Nanobody variants against a bacterial RimJ/RimL acetyltransferase

The target was a bacterial protein N-acetyltransferase of the RimJ/RimL family: MIEQNKFVQSLEKDFTTAVPISDGVVTIRLMSDIDADAYAAGADDALVKRFAHLPLEKYTPQVVRNMIRGVIADRLRDRTLAVLTIADASSDSFLGSLVIFDIKKEDAEIGYWVAPTHRGHGVSGRALILSIEIARILGLKKLRARTVRENPASEKSLLKAGFSWVSEAQLEETPSGKIEMSICYCVEL

The starting binder was this nanobody, numbered sequentially along its chain: DVQLVESGGGLVQAGGSLRLSCAASGFISNVLEDYWGRQAPGKGREWVSFIMYWGGFKAYASSVKGRFTISRDNAKNTLYLQMNNLKPEDTALYYCAKLRVRDGELVYSWGQGTQVTVSS

The two are predicted to dock like this:
Amino acid sequence: MIEQNKFVQSLEKDFTTAVPISDGVVTIRLMSDIDADAYAAGADDALVKRFAHLPLEKYTPQVVRNMIRGVIADRLRDRTLAVLTIADASSDSFLGSLVIFDIKKEDAEIGYWVAPTHRGHGVSGRALILSIEIARILGLKKLRARTVRENPASEKSLLKAGFSWVSEAQLEETPSGKIEMSICYCVEL
Amino acid sequence: DVQLVESGGGLVQAGGSLRLSCAASGFISNVLEDYWGRQAPGKGREWVSFIMYWGGFKAYASSVKGRFTISRDNAKNTLYLQMNNLKPEDTALYYCAKLRVRDGELVYSWGQGTQVTVSS
Repeated sequence: MIEQNKFVQSLEKDFTTAVPISDGVVTIRLMSDIDADAYAAGADDALVKRFAHLPLEKYTPQVVRNMIRGVIADRLRDRTLAVLTIADASSDSFLGSLVIFDIKKEDAEIGYWVAPTHRGHGVSGRALILSIEIARILGLKKLRARTVRENPASEKSLLKAGFSWVSEAQLEETPSGKIEMSICYCVEL
Repeated sequence: DVQLVESGGGLVQAGGSLRLSCAASGFISNVLEDYWGRQAPGKGREWVSFIMYWGGFKAYASSVKGRFTISRDNAKNTLYLQMNNLKPEDTALYYCAKLRVRDGELVYSWGQGTQVTVSS
């Protein structure tokens, strides 16, 4: 049987009560049209395609703009999904994306990716720490995250940000019917 | 082009159950969302449930949570809505939709709908 009640909740608070938020080096904020070119370019990267589990095979700037004004805006309004920008705090340039999804009564999952030209500079760790603050503002008690063994950089970033290992690799079925191996992490708030 | 055909509606007593189906045909690729909505007489359209491919999760409107379940069968290209413990307030035209990308554009395809009538 389907796990009905686990998928019903939306947030009590608007996502906009928690963003923008900054540590002085990066800012997490709503996506805007100025992000479209960089998002599309970053989403074309082989590592992003492999590890970020984005729903489309290809992104163009026009598709990204249409998503920002359409489905992304709708899910922000519904409080069921937030697709956010990780930006440079000084220039406001797109560095990557942070996604808050699978929202339950007291917890949610996060995912993120950093554009290939901005990796290796601590962006992911800062974004993860800010996501914890976002979750506190939104009234959540726990954040969940998943990664795979083939992506040790992601595990390192999660642990450094304060996430703890929950379980060994598990087979997870996606909505498309594919089975993926994942390692689960969480942080209590 | 994608065509969506709903079925499984009908008249049911309060407390009863129905399972709606939405069969999809045509070329289907680059899907962002599978969606059930409804429109009650004299009311605007409201979302009921969706499967979001971003993150692979399901969501339900507060009015139906705990009673309705969305699922799909990829082999049959069919989306389902299991509706339990139906109430007269659930009386509506139920329609499915699919959001996808075609030729660089966001495209919604909608079904014509199937009527659900819940008697007291």

Every structure and effect on binding described here was computed, so each is a plausible estimate and none is a measurement.

The first trial swapped binder Glu33 to Lys in CDR1, and predicted affinity fell sharply. Glu33 had formed a salt bridge with target Arg75, whereas the lysine variant could not be placed reliably on the target. The swap probably turned an attraction into a repulsion between positive charges.

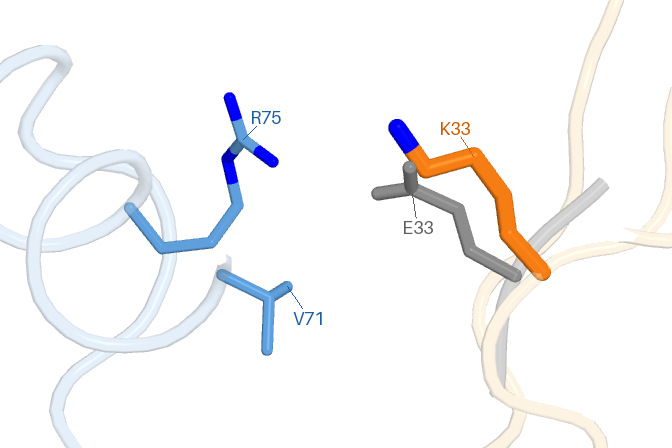
Glu33 to Lys beside target Val71 and Arg75, with the old side chain in gray, the new one in orange and target residues in blue. Here and below, any dashes link polar atoms that lie close in one sampled model; only those that persist from model to model count as bonds in the text.

Swapping Met52 to Leu in CDR2 was predicted to weaken binding. Methionine had rested against target Arg75 and Leu81, but leucine reached only Arg75. Nearby, binder Tyr53 picked up target Pro55, and binder Trp54 lost target Tyr39. Although both side chains are hydrophobic, the longer, more flexible methionine seemed to fit this spot better.

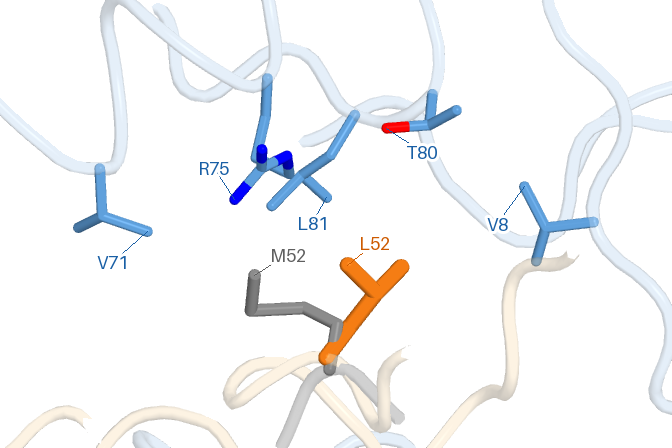
Met52 to Leu, with target Arg75, Thr80 and Leu81.

With Gly104 to Glu in CDR3, predicted affinity rose substantially. Glycine had only grazed target Gln62, Val63 and Asn66. Glutamate lay against Thr60, Gln62 and Val63, made a hydrogen bond to Thr60, and made another through its backbone to Asn66. A side chain offering both carbon surface and a polar tip probably anchored the loop at this end of the target helix. This variant became the parent, the design on which further swaps were made.

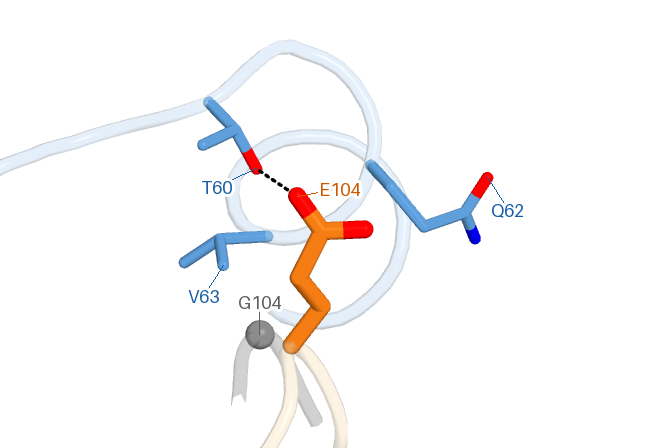
Gly104 to Glu, with target Thr60, Gln62 and Val63.

The next trial combined Glu33 to Gln with Val101 to Asp in CDR3, and it underperformed badly in silico. No dependable binding arrangement emerged. Glutamine lacked the charge for a salt bridge with target Arg75, while aspartate brought a charge to where valine had met the hydrophobic target residues Leu56 and Val63. Either swap, or both, could have been responsible.

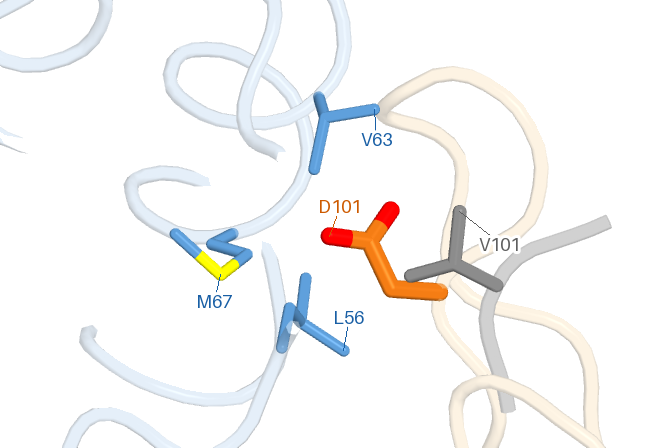
Val101 to Asp, laid onto the parent's pose near target Leu56, Val63 and Met67.

Changing Leu99 to Trp in CDR3 was predicted to weaken binding greatly. Both residues touched target Val71, and the only loss elsewhere was between binder Lys65 and target Gln9. The contacts did not explain so large a drop, though the bulky indole may have fitted poorly against the helix.

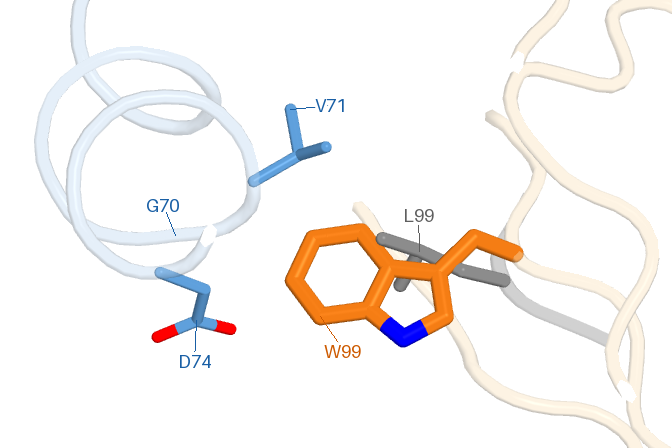
Leu99 to Trp, with target Gly70, Val71 and Asp74.

The variant carrying Trp54 to Pro in CDR2 was expected to be a weaker binder. Tryptophan had covered a hydrophobic patch made of target Pro55, Met67, Ile72, Leu81, Val83 and Val99, while proline met only His53 and Pro55. Binder Met52 also lost target Arg75, although binder Trp47 and Ala59 gained target Thr80. Proline was probably too short to fill the patch, and its rigid backbone may have altered the loop.

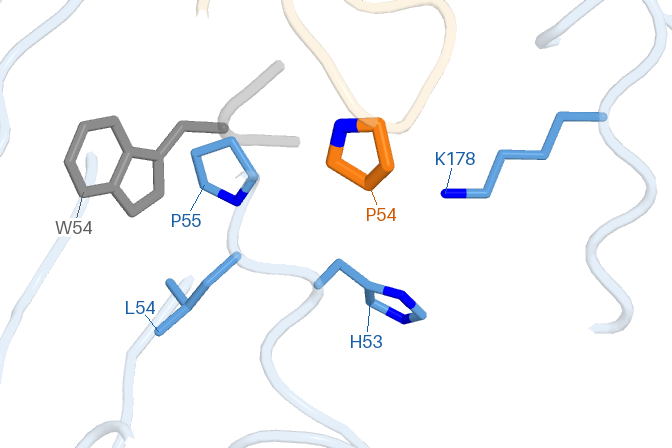
Trp54 to Pro near target His53, Leu54 and Pro55, with the parent laid onto the new pose.

Val31 to Ala in CDR1 and Leu106 to Phe in CDR3 came together, and predicted affinity fell. Position 31 still only brushed target Pro55 and Leu56, and position 106 still met target Asn66 and Met67. The binder shifted, however, gaining contacts with target Ile2 and Phe7, while its Leu32 lost target Met67 and its Phe57 lost target Leu81 and Phe101. That shift may have been costly, but it could not be traced to either swap alone.

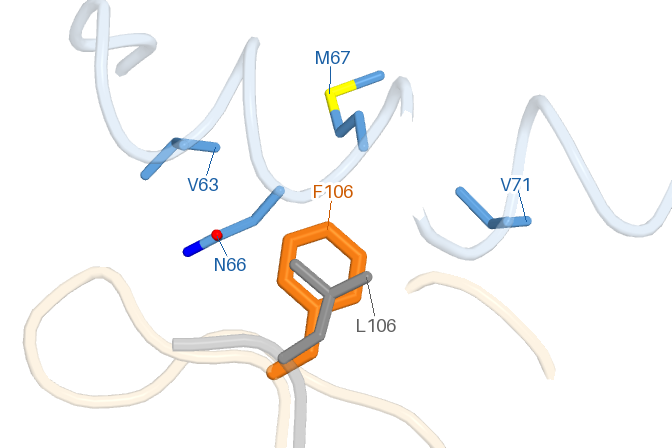
Leu106 to Phe, with target Val63, Asn66, Met67 and Val71.

Swapping Leu99 to Gly sent predicted affinity steeply down. The side chain that had touched target Val71 was gone, and the binder's placement became uncertain. Taken with the tryptophan trial, this suggested that position 99 needed a hydrophobic side chain of intermediate size.

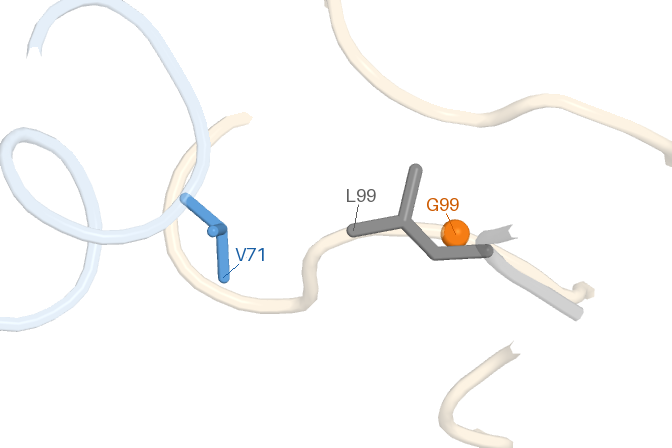
Leu99 to Gly, laid onto the parent's pose beside target Val71.

A trial pairing Met52 to Asp with Glu104 to Arg underperformed the parent by a wide margin in silico. The binder sat differently on the target. Asp52 formed a salt bridge with target Arg75 but lacked methionine's contact with Leu81. Arg104 left the site around target Thr60 and hydrogen bonded to the backbone of target Glu3. The new polar contacts apparently did not make up for what the two swaps removed.

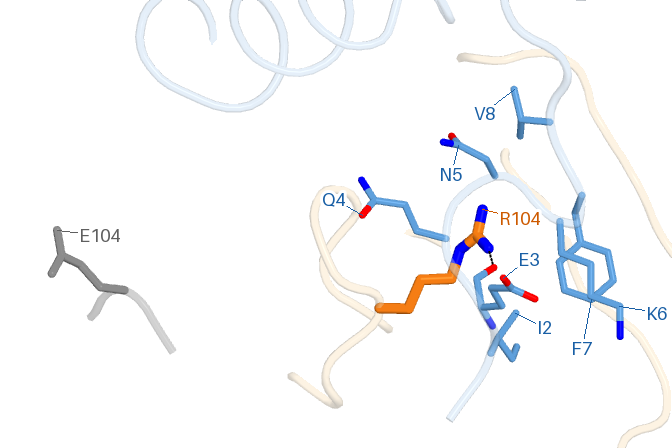
Glu104 to Arg near target Ile2 through Val8, with the parent laid onto the new pose.

Changing Ala59 to Lys in CDR2 was predicted to strengthen binding. Alanine had scarcely reached target Val8, whereas lysine lay against Phe7 and Thr80, presumably using its long carbon chain. The binder also shifted: its Trp47 gained target Ile2 and a backbone hydrogen bond to Asn5, and its Phe50 gained target Phe7. Binder Trp54 gave up target Met67, Ile72 and Val83, but a closer hold on the target's N-terminal segment may have outweighed that loss. This variant became the parent.

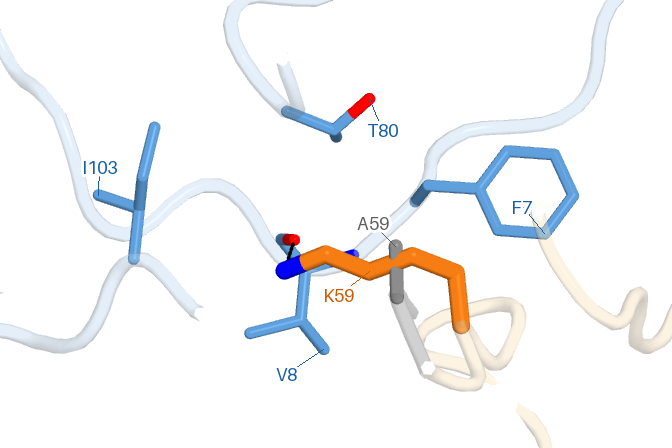
Ala59 to Lys, with target Phe7, Val8 and Thr80.

With Leu32 to Gly in CDR1, the design was expected to be a much weaker binder. Leucine had nestled among target Pro55, Leu56 and Met67, while glycine held no lasting contact. The binder moved, and its framework lost backbone hydrogen bonds with target Asn5, Lys6 and Val8. Leu32 therefore seemed to steady the interface well beyond its own hydrophobic patch.

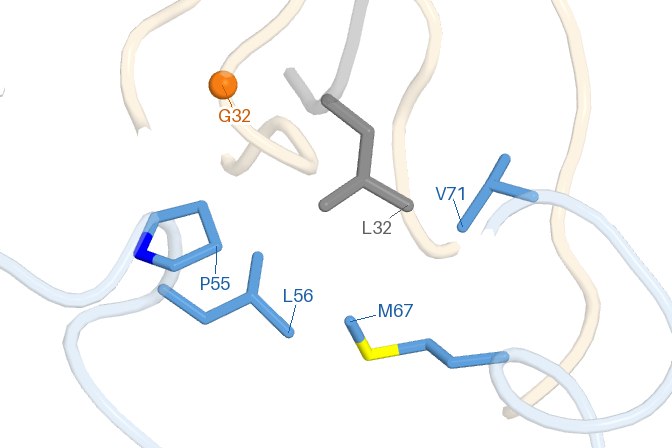
Leu32 to Gly, with target Pro55, Leu56 and Met67.

Predicted affinity fell when Tyr53 to Leu was combined with Trp54 to Leu in CDR2. Tyr53 had spanned target Met67, Val71, Ile72, Arg75, Leu81 and Val83, of which leucine kept only Val71. At position 54, leucine retained target Pro55, Leu81 and Val99 and added a backbone hydrogen bond with Ser176, but lost target Leu54 and Phe101. Reduced aromatic surface was a likely cause, though the trial did not separate the swaps.

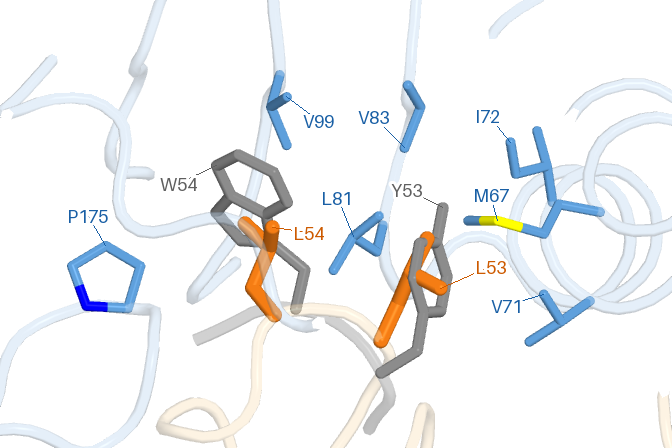
Tyr53 to Leu and Trp54 to Leu, with target Met67, Val71, Ile72, Leu81, Val83 and Val99.

Swapping Phe57 to Ala in CDR2 left predicted affinity about level, and the parent was kept. The ring had leaned on target Phe101 and Asp102, while alanine only skimmed Asp102. Binder Tyr53 also lost target Ile72 and Arg75. Despite its contacts, the phenylalanine appeared to contribute little overall.

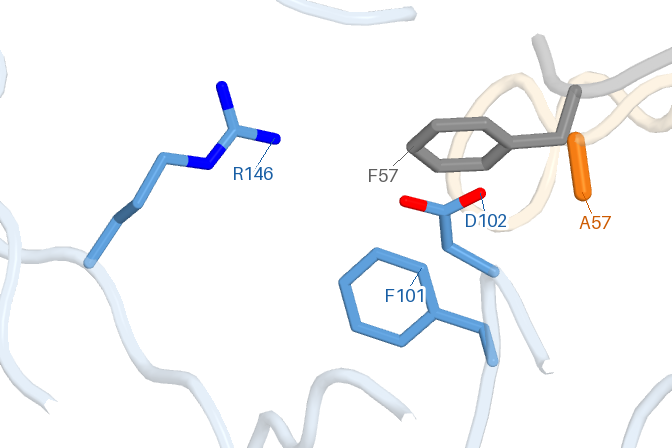
Phe57 to Ala, with target Phe101, Asp102 and Arg146.

Trp54 to Phe together with Phe57 to Ser performed much like the parent in silico and was not carried forward. Phe54 met target Pro55, Met67, Leu81 and Val83, and Ser57 kept target Asp102 but not Phe101. Binder Tyr53 traded target Met67, Val71 and Ile72 for Pro55, while binder Arg72 gained a hydrogen bond to the backbone of target Pro175. A smaller aromatic ring at position 54 seemed adequate in this combination.

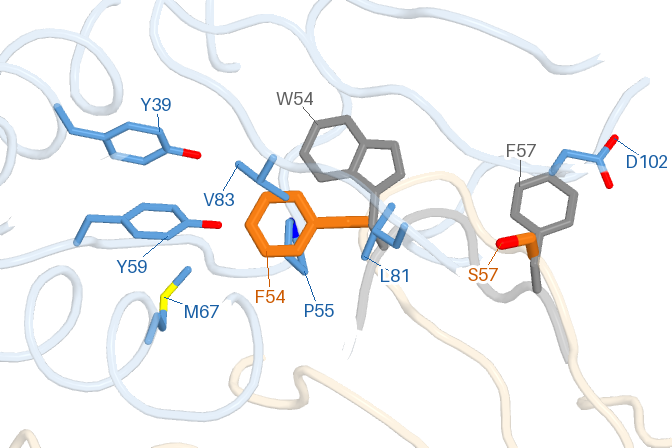
Trp54 to Phe and Phe57 to Ser, with target Pro55, Met67, Leu81, Val83 and Asp102.

The swap of Glu33 to Tyr was predicted to weaken binding severely. Tyrosine still touched target Val71, and it lay against Arg75 with a hydrogen bond in place of the salt bridge. Neighboring contacts rearranged, with binder Tyr53 losing target Met67 and Val71. Every variant lacking the negative charge at position 33 had fared far worse, which pointed to the charge pairing as the important feature.

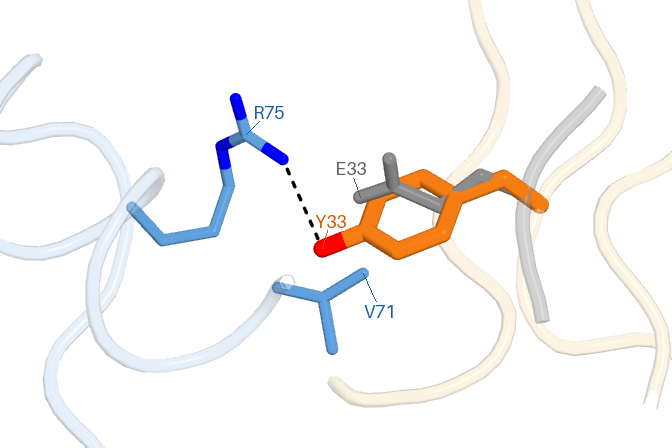
Glu33 to Tyr, with target Val71 and Arg75.

Combining Trp54 to Ile with Glu105 to Leu in CDR3 made little difference to predicted affinity, so the parent stayed. Isoleucine held target Pro55, Leu81 and Val99 while giving up Leu54 and Phe101. Position 105 remained at the fringe of target Asn66, and binder Ala61 gained target Phe7. In this setting, a sizable aliphatic side chain apparently could stand in for tryptophan.

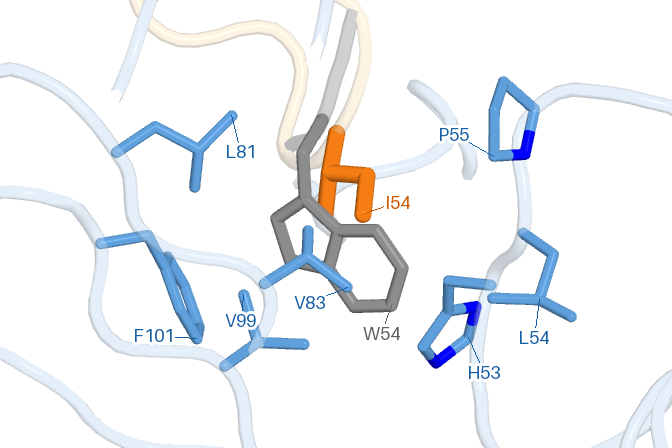
Trp54 to Ile, with target Leu54, Pro55, Leu81, Val99 and Phe101.

A trial joining Phe57 to Ala with Lys59 to Ala outperformed the parent in silico, and both swaps were kept. Ala57 lost target Phe101 and hardly reached Asp102. Ala59 lost target Thr80 but stayed against Phe7, which binder Ala61 now touched too. These contacts did not readily explain the gain. Phe57 to Ala alone had been neutral, and lysine had beaten alanine at position 59 while Phe57 was present, so the preference at one position seemed to depend on the other.

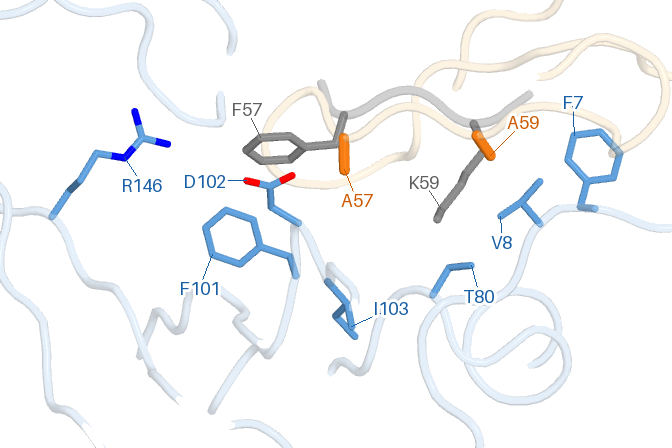
Phe57 to Ala and Lys59 to Ala, with target Phe7, Thr80, Phe101 and Asp102.

That variant was the best overall and was expected to be a much stronger binder than the start. With position 59 back at alanine, it differed only by Phe57 to Ala and Gly104 to Glu: DVQLVESGGGLVQAGGSLRLSCAASGFISNVLEDYWGRQAPGKGREWVSFIMYWGGAKAYASSVKGRFTISRDNAKNTLYLQMNNLKPEDTALYYCAKLRVRDEELVYSWGQGTQVTVSS

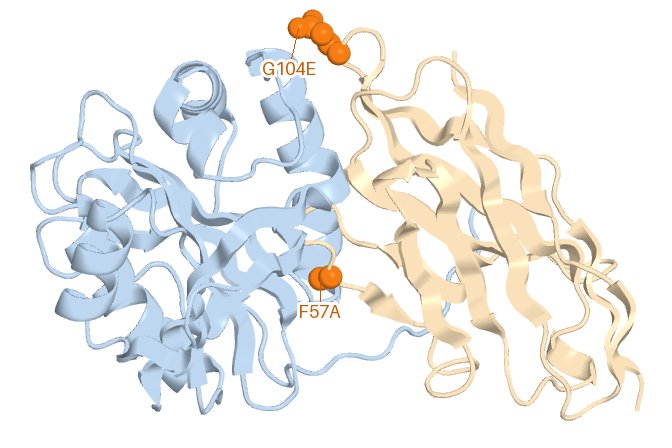
The final complex, with the target in pale blue, the binder in pale orange and the side chains that differ from the start as orange spheres.

Against this target, the predictions favored a hydrophobic interface supported by well-placed glutamates. Binder Glu33 paired with target Arg75, and binder Glu104 fitted against target Thr60 and the adjoining helix. Leucine suited binder position 32, against target Pro55, Leu56 and Met67, and position 99, against target Val71. In CDR2, the preferred designs kept a flexible Met52, an aromatic Tyr53 and a substantial hydrophobic residue at position 54, where Phe or Ile matched Trp in the combinations tried. Positions 57 and 59 did best as a pair of alanines, with the nearby framework making backbone hydrogen bonds to the target's N-terminal segment.

The predictions argued against removing the negative charge at binder position 33, putting glycine at 32 or 99, enlarging 99 to tryptophan, or using leucine at 52 or proline at 54. They also disfavored variants with aspartate at 52 or 101, arginine at 104, leucines at 53 and 54, or alanine at 31 with phenylalanine at 106, although those swaps were only tried in pairs.